The target is the Translation elongation factor P/YeiP central domain-containing protein from Citrus, and the binder is a 65-residue minibinder.

Target sequence: MPGNVIEKSGKMYQVIDAEHKQRGRGGAMMQMELRDIDTGNKVSLRFGTEEAVERVFVEDKSFTCLYTENDTAFVIESETFEQLEVPLDVFGKAGAYLQEGMKVWLQLYDGRALSGSIPKRVACTIKEIHASTKGPTVTPRYRRALLDNGVTVMVPSYLEIGEEIFINPQDDSYIGRAK

Starting binder sequence: SPREEALMKLMERMMKKIKEIFEERLKKAPHSEGEREKLRKRLMKSMEETEKRFEKRLERRLKKQ

This is the structural model for those sequences.
Amino acid sequence: MPGNVIEKSGKMYQVIDAEHKQRGRGGAMMQMELRDIDTGNKVSLRFGTEEAVERVFVEDKSFTCLYTENDTAFVIESETFEQLEVPLDVFGKAGAYLQEGMKVWLQLYDGRALSGSIPKRVACTIKEIHASTKGPTVTPRYRRALLDNGVTVMVPSYLEIGEEIFINPQDDSYIGRAK
Amino acid sequence: SPREEALMKLMERMMKKIKEIFEERLKKAPHSEGEREKLRKRLMKSMEETEKRFEKRLERRLKKQ
């Protein structure tokens, strides 16, 4: 159920979580945490266990990113060579890590990209390392670093400017050195 | 103009990348002559789409001048 797309009242939602709940009057309910595909907003809805909800069929396909411009990614499918223009918003905040040549995965409905993902491990280069705010006598385990893509992440304090590192784009966490 | 030159260089890079994807696809498994011809047609179509997209972008950039 989570990860599926459903339609209710003309709107499409991505299911984040679903929980079966009992009511005191003998009726069971399905509590759903949803994401409105058009707005990206979280919505909580309750459905009766017998209430019909239309499940939307979507395709999962892989693509290669050719380039990005403004808020759009241009991608190509390696098997068919079909090209698609995809708003960066479909990748969420991970879109800041998108790079030319990177493999991406899209969830498609009727040729429209509903959501997308990029690899969980992306190589980035440290552009700047920021000074600690804790004072001169404290050596922090982690420091703020600006990456070459403009994202600021926390990295181990022993890293230096110019090092290539792996980052998890989902949570900006440091994974390790890339070289 | 510098904007025209930058756009043309981007197009050339994208065309090169598409050709690289095609070559990698050919290396993965032996293909019949018919399968190779289908891939060549898909490559040519994709190259045409890329050219058309960049032509439209160039036209829009020139109109803003």

Nobody has made or tested any binder described here; the structures and the binding effects alike are computed predictions.

The first variant carries two substitutions in helix 2, T50H and R61W. Predicted binding by the T50H/R61W variant trails that of the starting design, which stays the template. In the template, binder T50 hydrogen-bonds to target Q83, and binder R61 forms a salt bridge with target E69. The model finds no reliable placement for the variant, so what H50 and W61 do is unknown. A likely factor is charge: tryptophan cannot replace arginine's attraction to the acidic E69.

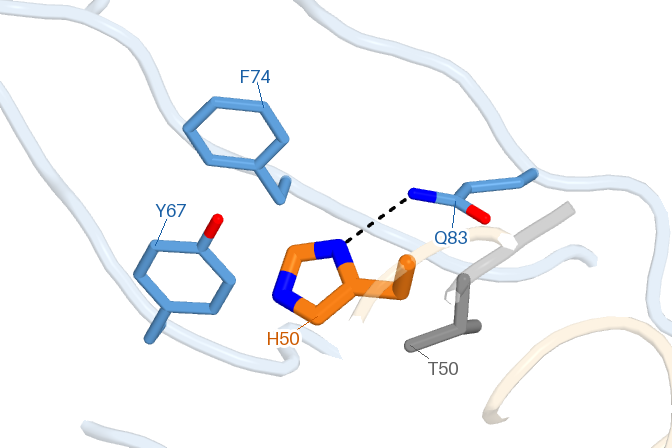
Close-up of T50H, with the old side chain in gray, the new one in orange and target residues Y67, F74 and Q83 in blue. Only one of the repeated predictions is pictured each time, with dashes for its possible hydrogen bonds; a bond that most other predictions lack is treated as absent in the text.

Next come K17R in helix 1 and R42T in helix 2. Under K17R/R42T, predicted affinity for the target holds about steady, and neither substitution is kept. Binder K17 only grazes target L66 and G101, whereas R17 lies firmly against both and adds a hydrogen bond to the backbone of G101. On the other side of the ledger, R42 gives up its hydrogen bond to the backbone of target E79 and its packing on T80, with T42 making only slight contact there. Binder I21 also loses its contact with S78. The gains and losses may roughly cancel.

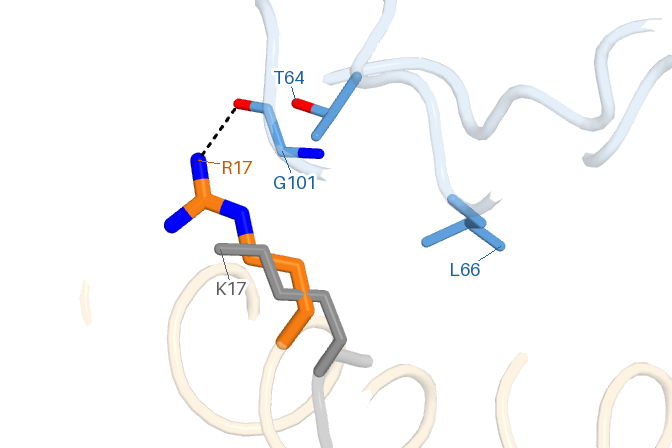
Close-up of K17R, with target residues L66 and G101 nearby.

The next variant changes two arginines of helix 1, R13Y and R25N. The predicted verdict on R13Y/R25N is reduced binding, so the template is unchanged. In the template, R13 forms a salt bridge with target E100, while R25 packs on target E79 and pairs with its charge. The variant's own contacts cannot be read, because its modelled pose is not trustworthy. Still, both substitutions remove a positive charge that faces an acidic residue, which probably hurts.

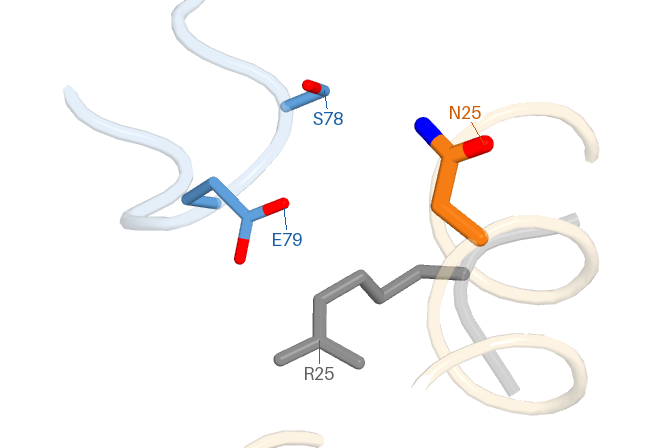
Close-up of R25N, with the variant laid onto the earlier design's pose beside target residues S78 and E79.

A29G, in the loop between the helices, is paired with L43F in helix 2. Predicted binding by the A29G/L43F variant surpasses that of the template, and both substitutions carry forward. Position 29 has no steady contact with the target before or after, so the contacts say nothing about its share. At position 43, leucine barely reaches target F81, while phenylalanine packs against it. The larger aromatic side chain plausibly helps by covering more of F81, though the two substitutions are never separated.

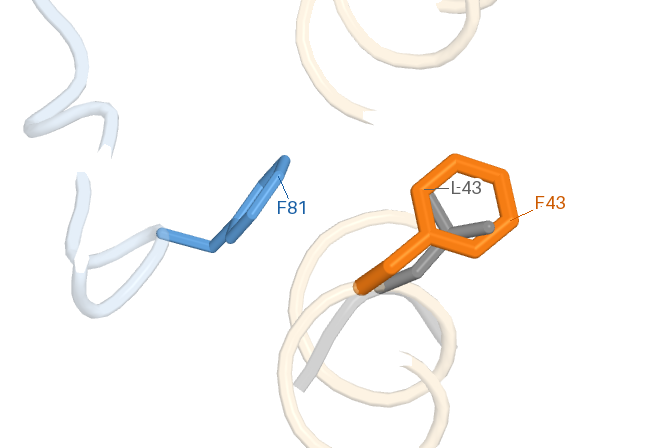
Close-up of L43F, with target residue F81.

On this new template, K17N and R57N place an asparagine in each helix. Under K17N/R57N, predicted affinity for the target goes down, and the template stands. Binder K17 packs on target L66; N17 makes only light contact with L66, E100 and G101. R57 exchanges its salt bridge with target E69 for a hydrogen bond to Y67. Neighboring R61 takes up a salt bridge with E69, yet I18 loses its packing on F81 and R42 its hydrogen bond to the backbone of E79. Asparagine is short and uncharged, so it probably serves poorly at one or both positions.

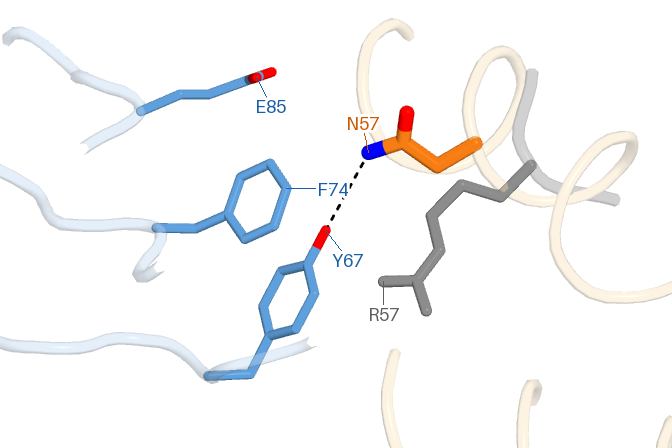
Close-up of R57N, with the old binder laid onto the new pose near target residues Y67 and E85.

Three substitutions in helix 1 follow: L10I, K17I and F22Y. The predicted verdict on L10I/K17I/F22Y is improved binding, and all three join the template. I10 still packs on target Y67, as L10 does, and Y22 still packs on target F81, as F22 does. The visible change is at position 17, where isoleucine packs on E100 as well as L66. A greasy side chain probably suits L66 better than a charged one, but the set does not show which substitution matters most.

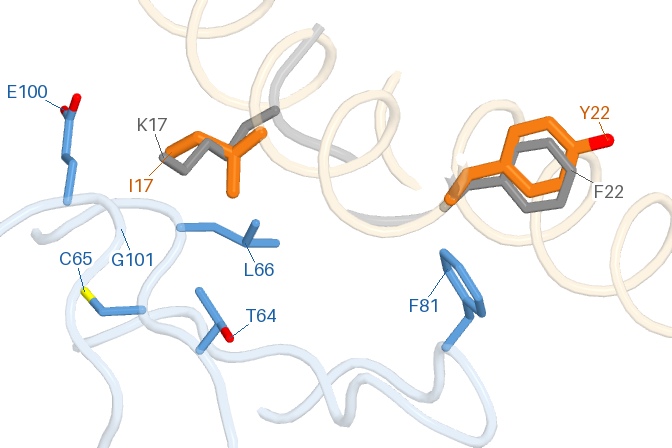
Close-up of K17I and F22Y, with target residues L66, F81 and E100 among those drawn.

In helix 2, R42Q and R57K are tried together. Predicted binding by the R42Q/R57K variant closely resembles that of the template, which is retained. Q42 keeps the packing on target T80 and F81 but drops the hydrogen bond to the backbone of E79. K57 keeps the salt bridge with target E69 and loses the hydrogen bond to Y67. Since lysine, like arginine, is positively charged, the preserved attraction to E69 may explain why so little changes.

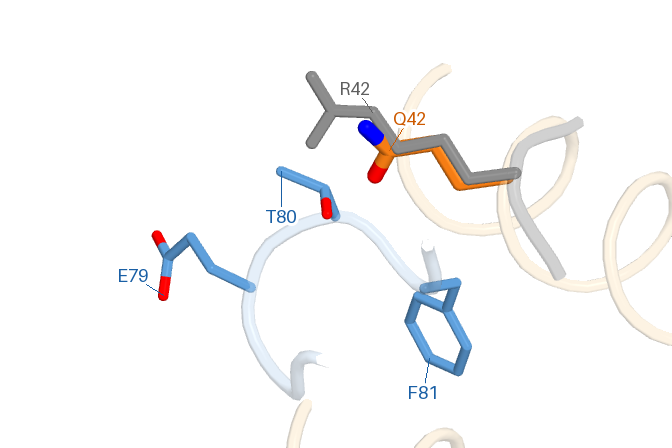
Close-up of R42Q, with target residues E79, T80 and F81.

R13Q and M14Q in helix 1 are combined with R42T in helix 2. Under R13Q/M14Q/R42T, predicted affinity for the target goes down sharply, and none of the three is kept. R13 loses its salt bridge with target E100, and Q13 hardly touches that residue. Q14 still packs on L66 and Y67, as M14 does. T42 keeps contact with F81 but loses T80 and the hydrogen bond to the backbone of E79. Elsewhere, R53 gains a hydrogen bond to Y67 while I10 loses its packing there. The missing charge opposite E100 is a plausible contributor, though the three effects cannot be separated.

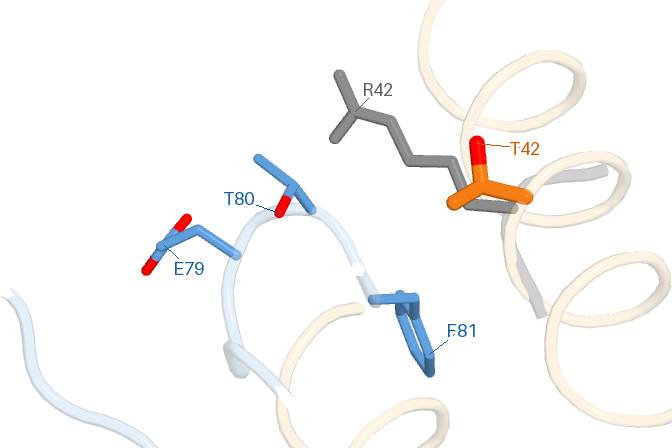
Close-up of R42T, with target residues E79, T80 and F81.

Two helix 1 positions change next: I10L, which restores the starting residue, and I21V. The predicted verdict on I10L/I21V is improved binding, and both enter the template. L10 packs on target Y67 just as I10 does. V21 keeps its packing on T64 and F81 but gives up S78. Around them, R25 gains packing on F81 and S46 a hydrogen bond to the F81 backbone, whereas I18 loses F81, R42 its hydrogen bond to the E79 backbone, and R53 its packing on F74. With contacts both won and lost, the cause of the improvement stays unclear.

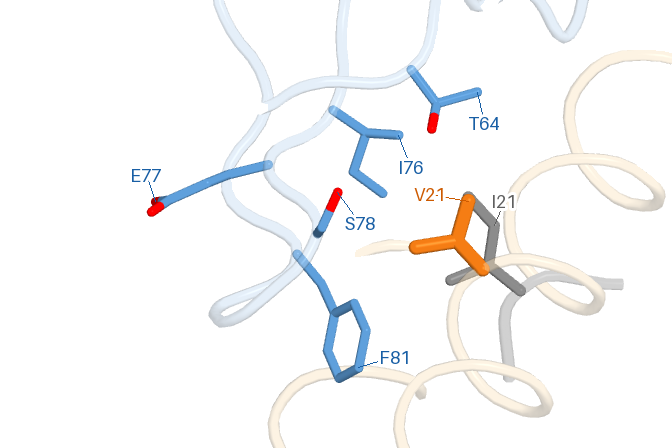
Close-up of I21V, with target residues T64, S78 and F81 among those drawn.

I18V in helix 1 is joined by L39F and F43L in helix 2. Predicted binding by the I18V/L39F/F43L variant trails that of the template, which remains in place. V18 still packs on target I76 but no longer on L66. F39 packs on F81, as L39 does. L43 makes only faint contact with F81, where F43 packs well, and R42 regains its hydrogen bond to the E79 backbone. Smaller side chains at 18 and 43 cover less of the target's greasy surface, a likely reason for the drop.

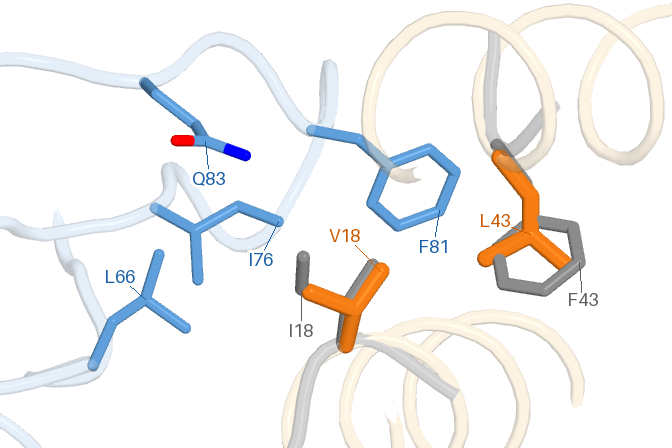
Close-up of I18V and F43L, with target residues L66, I76 and F81 among those drawn.

Adjacent residues of helix 1 change in V21H and Y22F. Under V21H/Y22F, predicted affinity for the target goes down by a wide margin, and neither is adopted. In the template, V21 packs on target T64 and F81, and Y22 packs on F81. No dependable pose emerges for the variant, so its contacts remain unknown. Histidine is more polar than valine and probably fits less comfortably against F81; the pairing leaves the effect of Y22F unresolved.

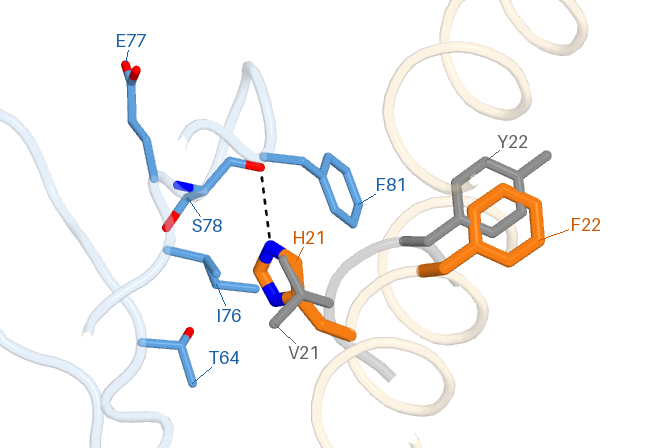
Close-up of V21H and Y22F, with target residues T64 and F81 among those drawn.

I17S in helix 1 and S46M in helix 2 come as a pair. The predicted verdict on I17S/S46M is severely reduced binding, and the template is untouched. I17 packs on target L66, E100 and G101. S46 packs on F81, and its side chain hydrogen-bonds to the F81 backbone and to Q83, with a further hydrogen bond to Q83 from its own backbone. The variant's pose is too uncertain to show what replaces these. Polarity is swapped at both positions, so serine probably loses greasy contact at 17 while methionine cannot supply the side-chain hydrogen bonds at 46.

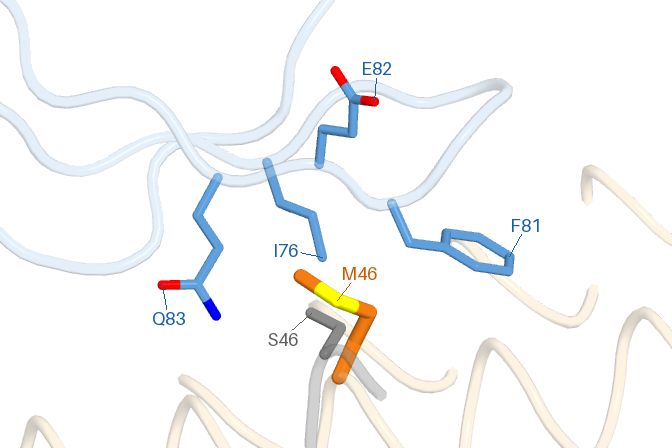
Close-up of S46M, with target residues F81 and Q83 among those drawn.

I18F in helix 1 is tested alongside L39E in helix 2. Predicted binding by the I18F/L39E variant falls short of the template's, so neither is kept. F18 packs on target L66 and I76 and adds F81. L39 packs on F81, but E39 only brushes F81 and E79. V21 gains packing on I76, and T50 and R53 on Q83, while S46 loses a hydrogen bond to Q83. Glutamate brings a negative charge to a greasy spot near the acidic E79, which may outweigh the added contacts.

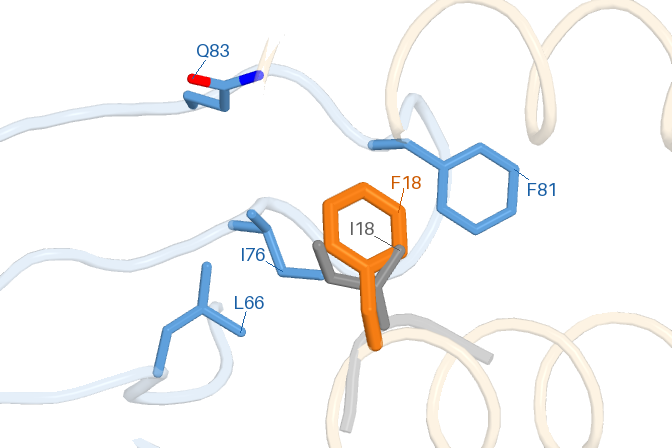
Close-up of I18F, with target residues L66, I76 and F81 among those drawn.

M14V and K28R both fall in helix 1. Under M14V/K28R, predicted affinity for the target goes up, and both are carried into the template. V14 packs on target L66 and Y67, just as M14 does. K28 has no steady contact, whereas R28 forms a salt bridge with target E79. Binder F54 also gains packing on Y67. The new charge pairing at E79 is a reasonable explanation, although M14V may contribute too.

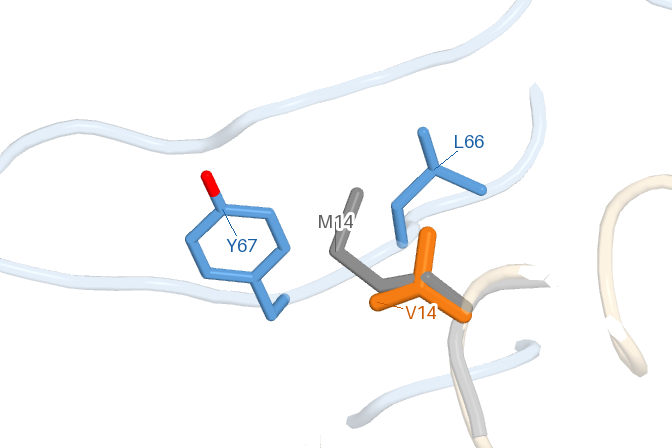
Close-up of M14V, with target residues L66 and Y67.

Two arginines of helix 2 are replaced in R53L and R57F. The predicted verdict on R53L/R57F is greatly reduced binding, and the template stays as it is. R53 hydrogen-bonds to target Y67 and Q83, but L53 just touches Y67. R57 gives up its salt bridge with E69, and F57 packs on Y67 instead. Also lost are R25's packing on E79, L39's on F81, and S46's hydrogen bond to the F81 backbone. Greasy side chains cannot replace the arginines' polar and charged contacts, which probably accounts for much of the loss.

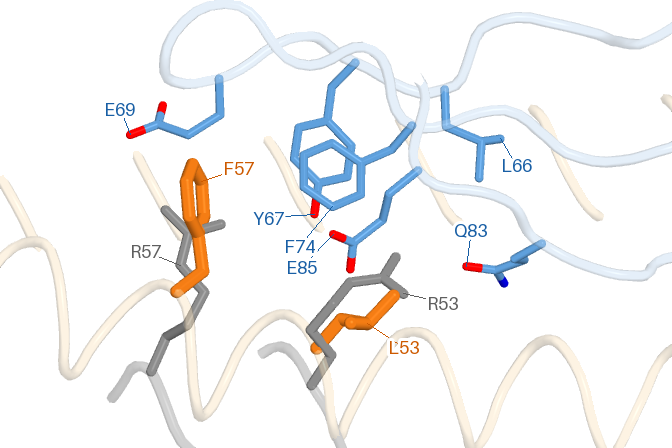
Close-up of R53L and R57F, with target residues Y67, E69 and Q83 among those drawn.

The overall best is therefore the template that includes M14V and K28R. It differs from the starting design by M14V, K17I, I21V, F22Y, K28R, A29G and L43F, and its predicted binding is far stronger.

Best design sequence: SPREEALMKLMERVMKIIKEVYEERLKRGPHSEGEREKLRKRFMKSMEETEKRFEKRLERRLKKQ

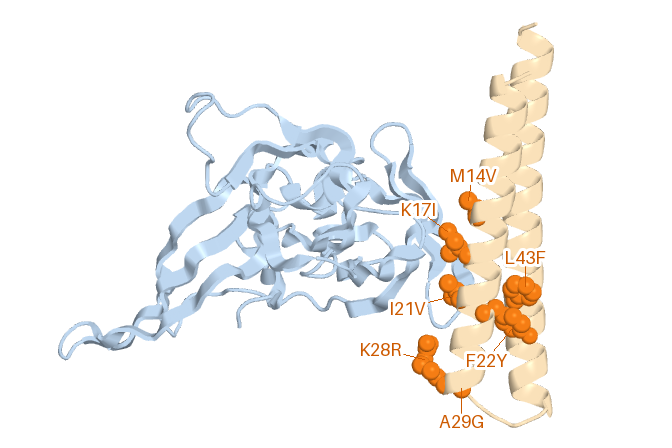
The whole complex, with the target in pale blue, the binder in pale orange and the side chains that differ from the start shown as orange spheres.

What this target wants, as far as the predictions go, is a greasy center with positive charge around it. Along helix 1, they favor hydrophobic side chains at 10, 14, 17, 18 and 21 against target Y67, L66, I76, T64 and F81. Leucine and isoleucine both serve at 10; at 18, isoleucine is favored over the valine and phenylalanine variants, though each came with other changes. Position 22 stays aromatic throughout. In helix 2, leucine at 39 and phenylalanine at 43 suit F81.

Arginines at 13, 25 and 28 answer E100 and E79, and a positive charge at 57 answers E69, with lysine apparently adequate. Serine at 46, threonine at 50 and arginine at 53 supply hydrogen bonds around F81, Q83 and Y67. Position 42 is more forgiving: losing its arginine twice accompanies little change. The predictions advise against polar residues at 17 and 21, a negative charge at 39, and the loss of the arginines facing acidic residues. Most of these lessons come from combined substitutions, so each remains a tendency rather than a proven rule.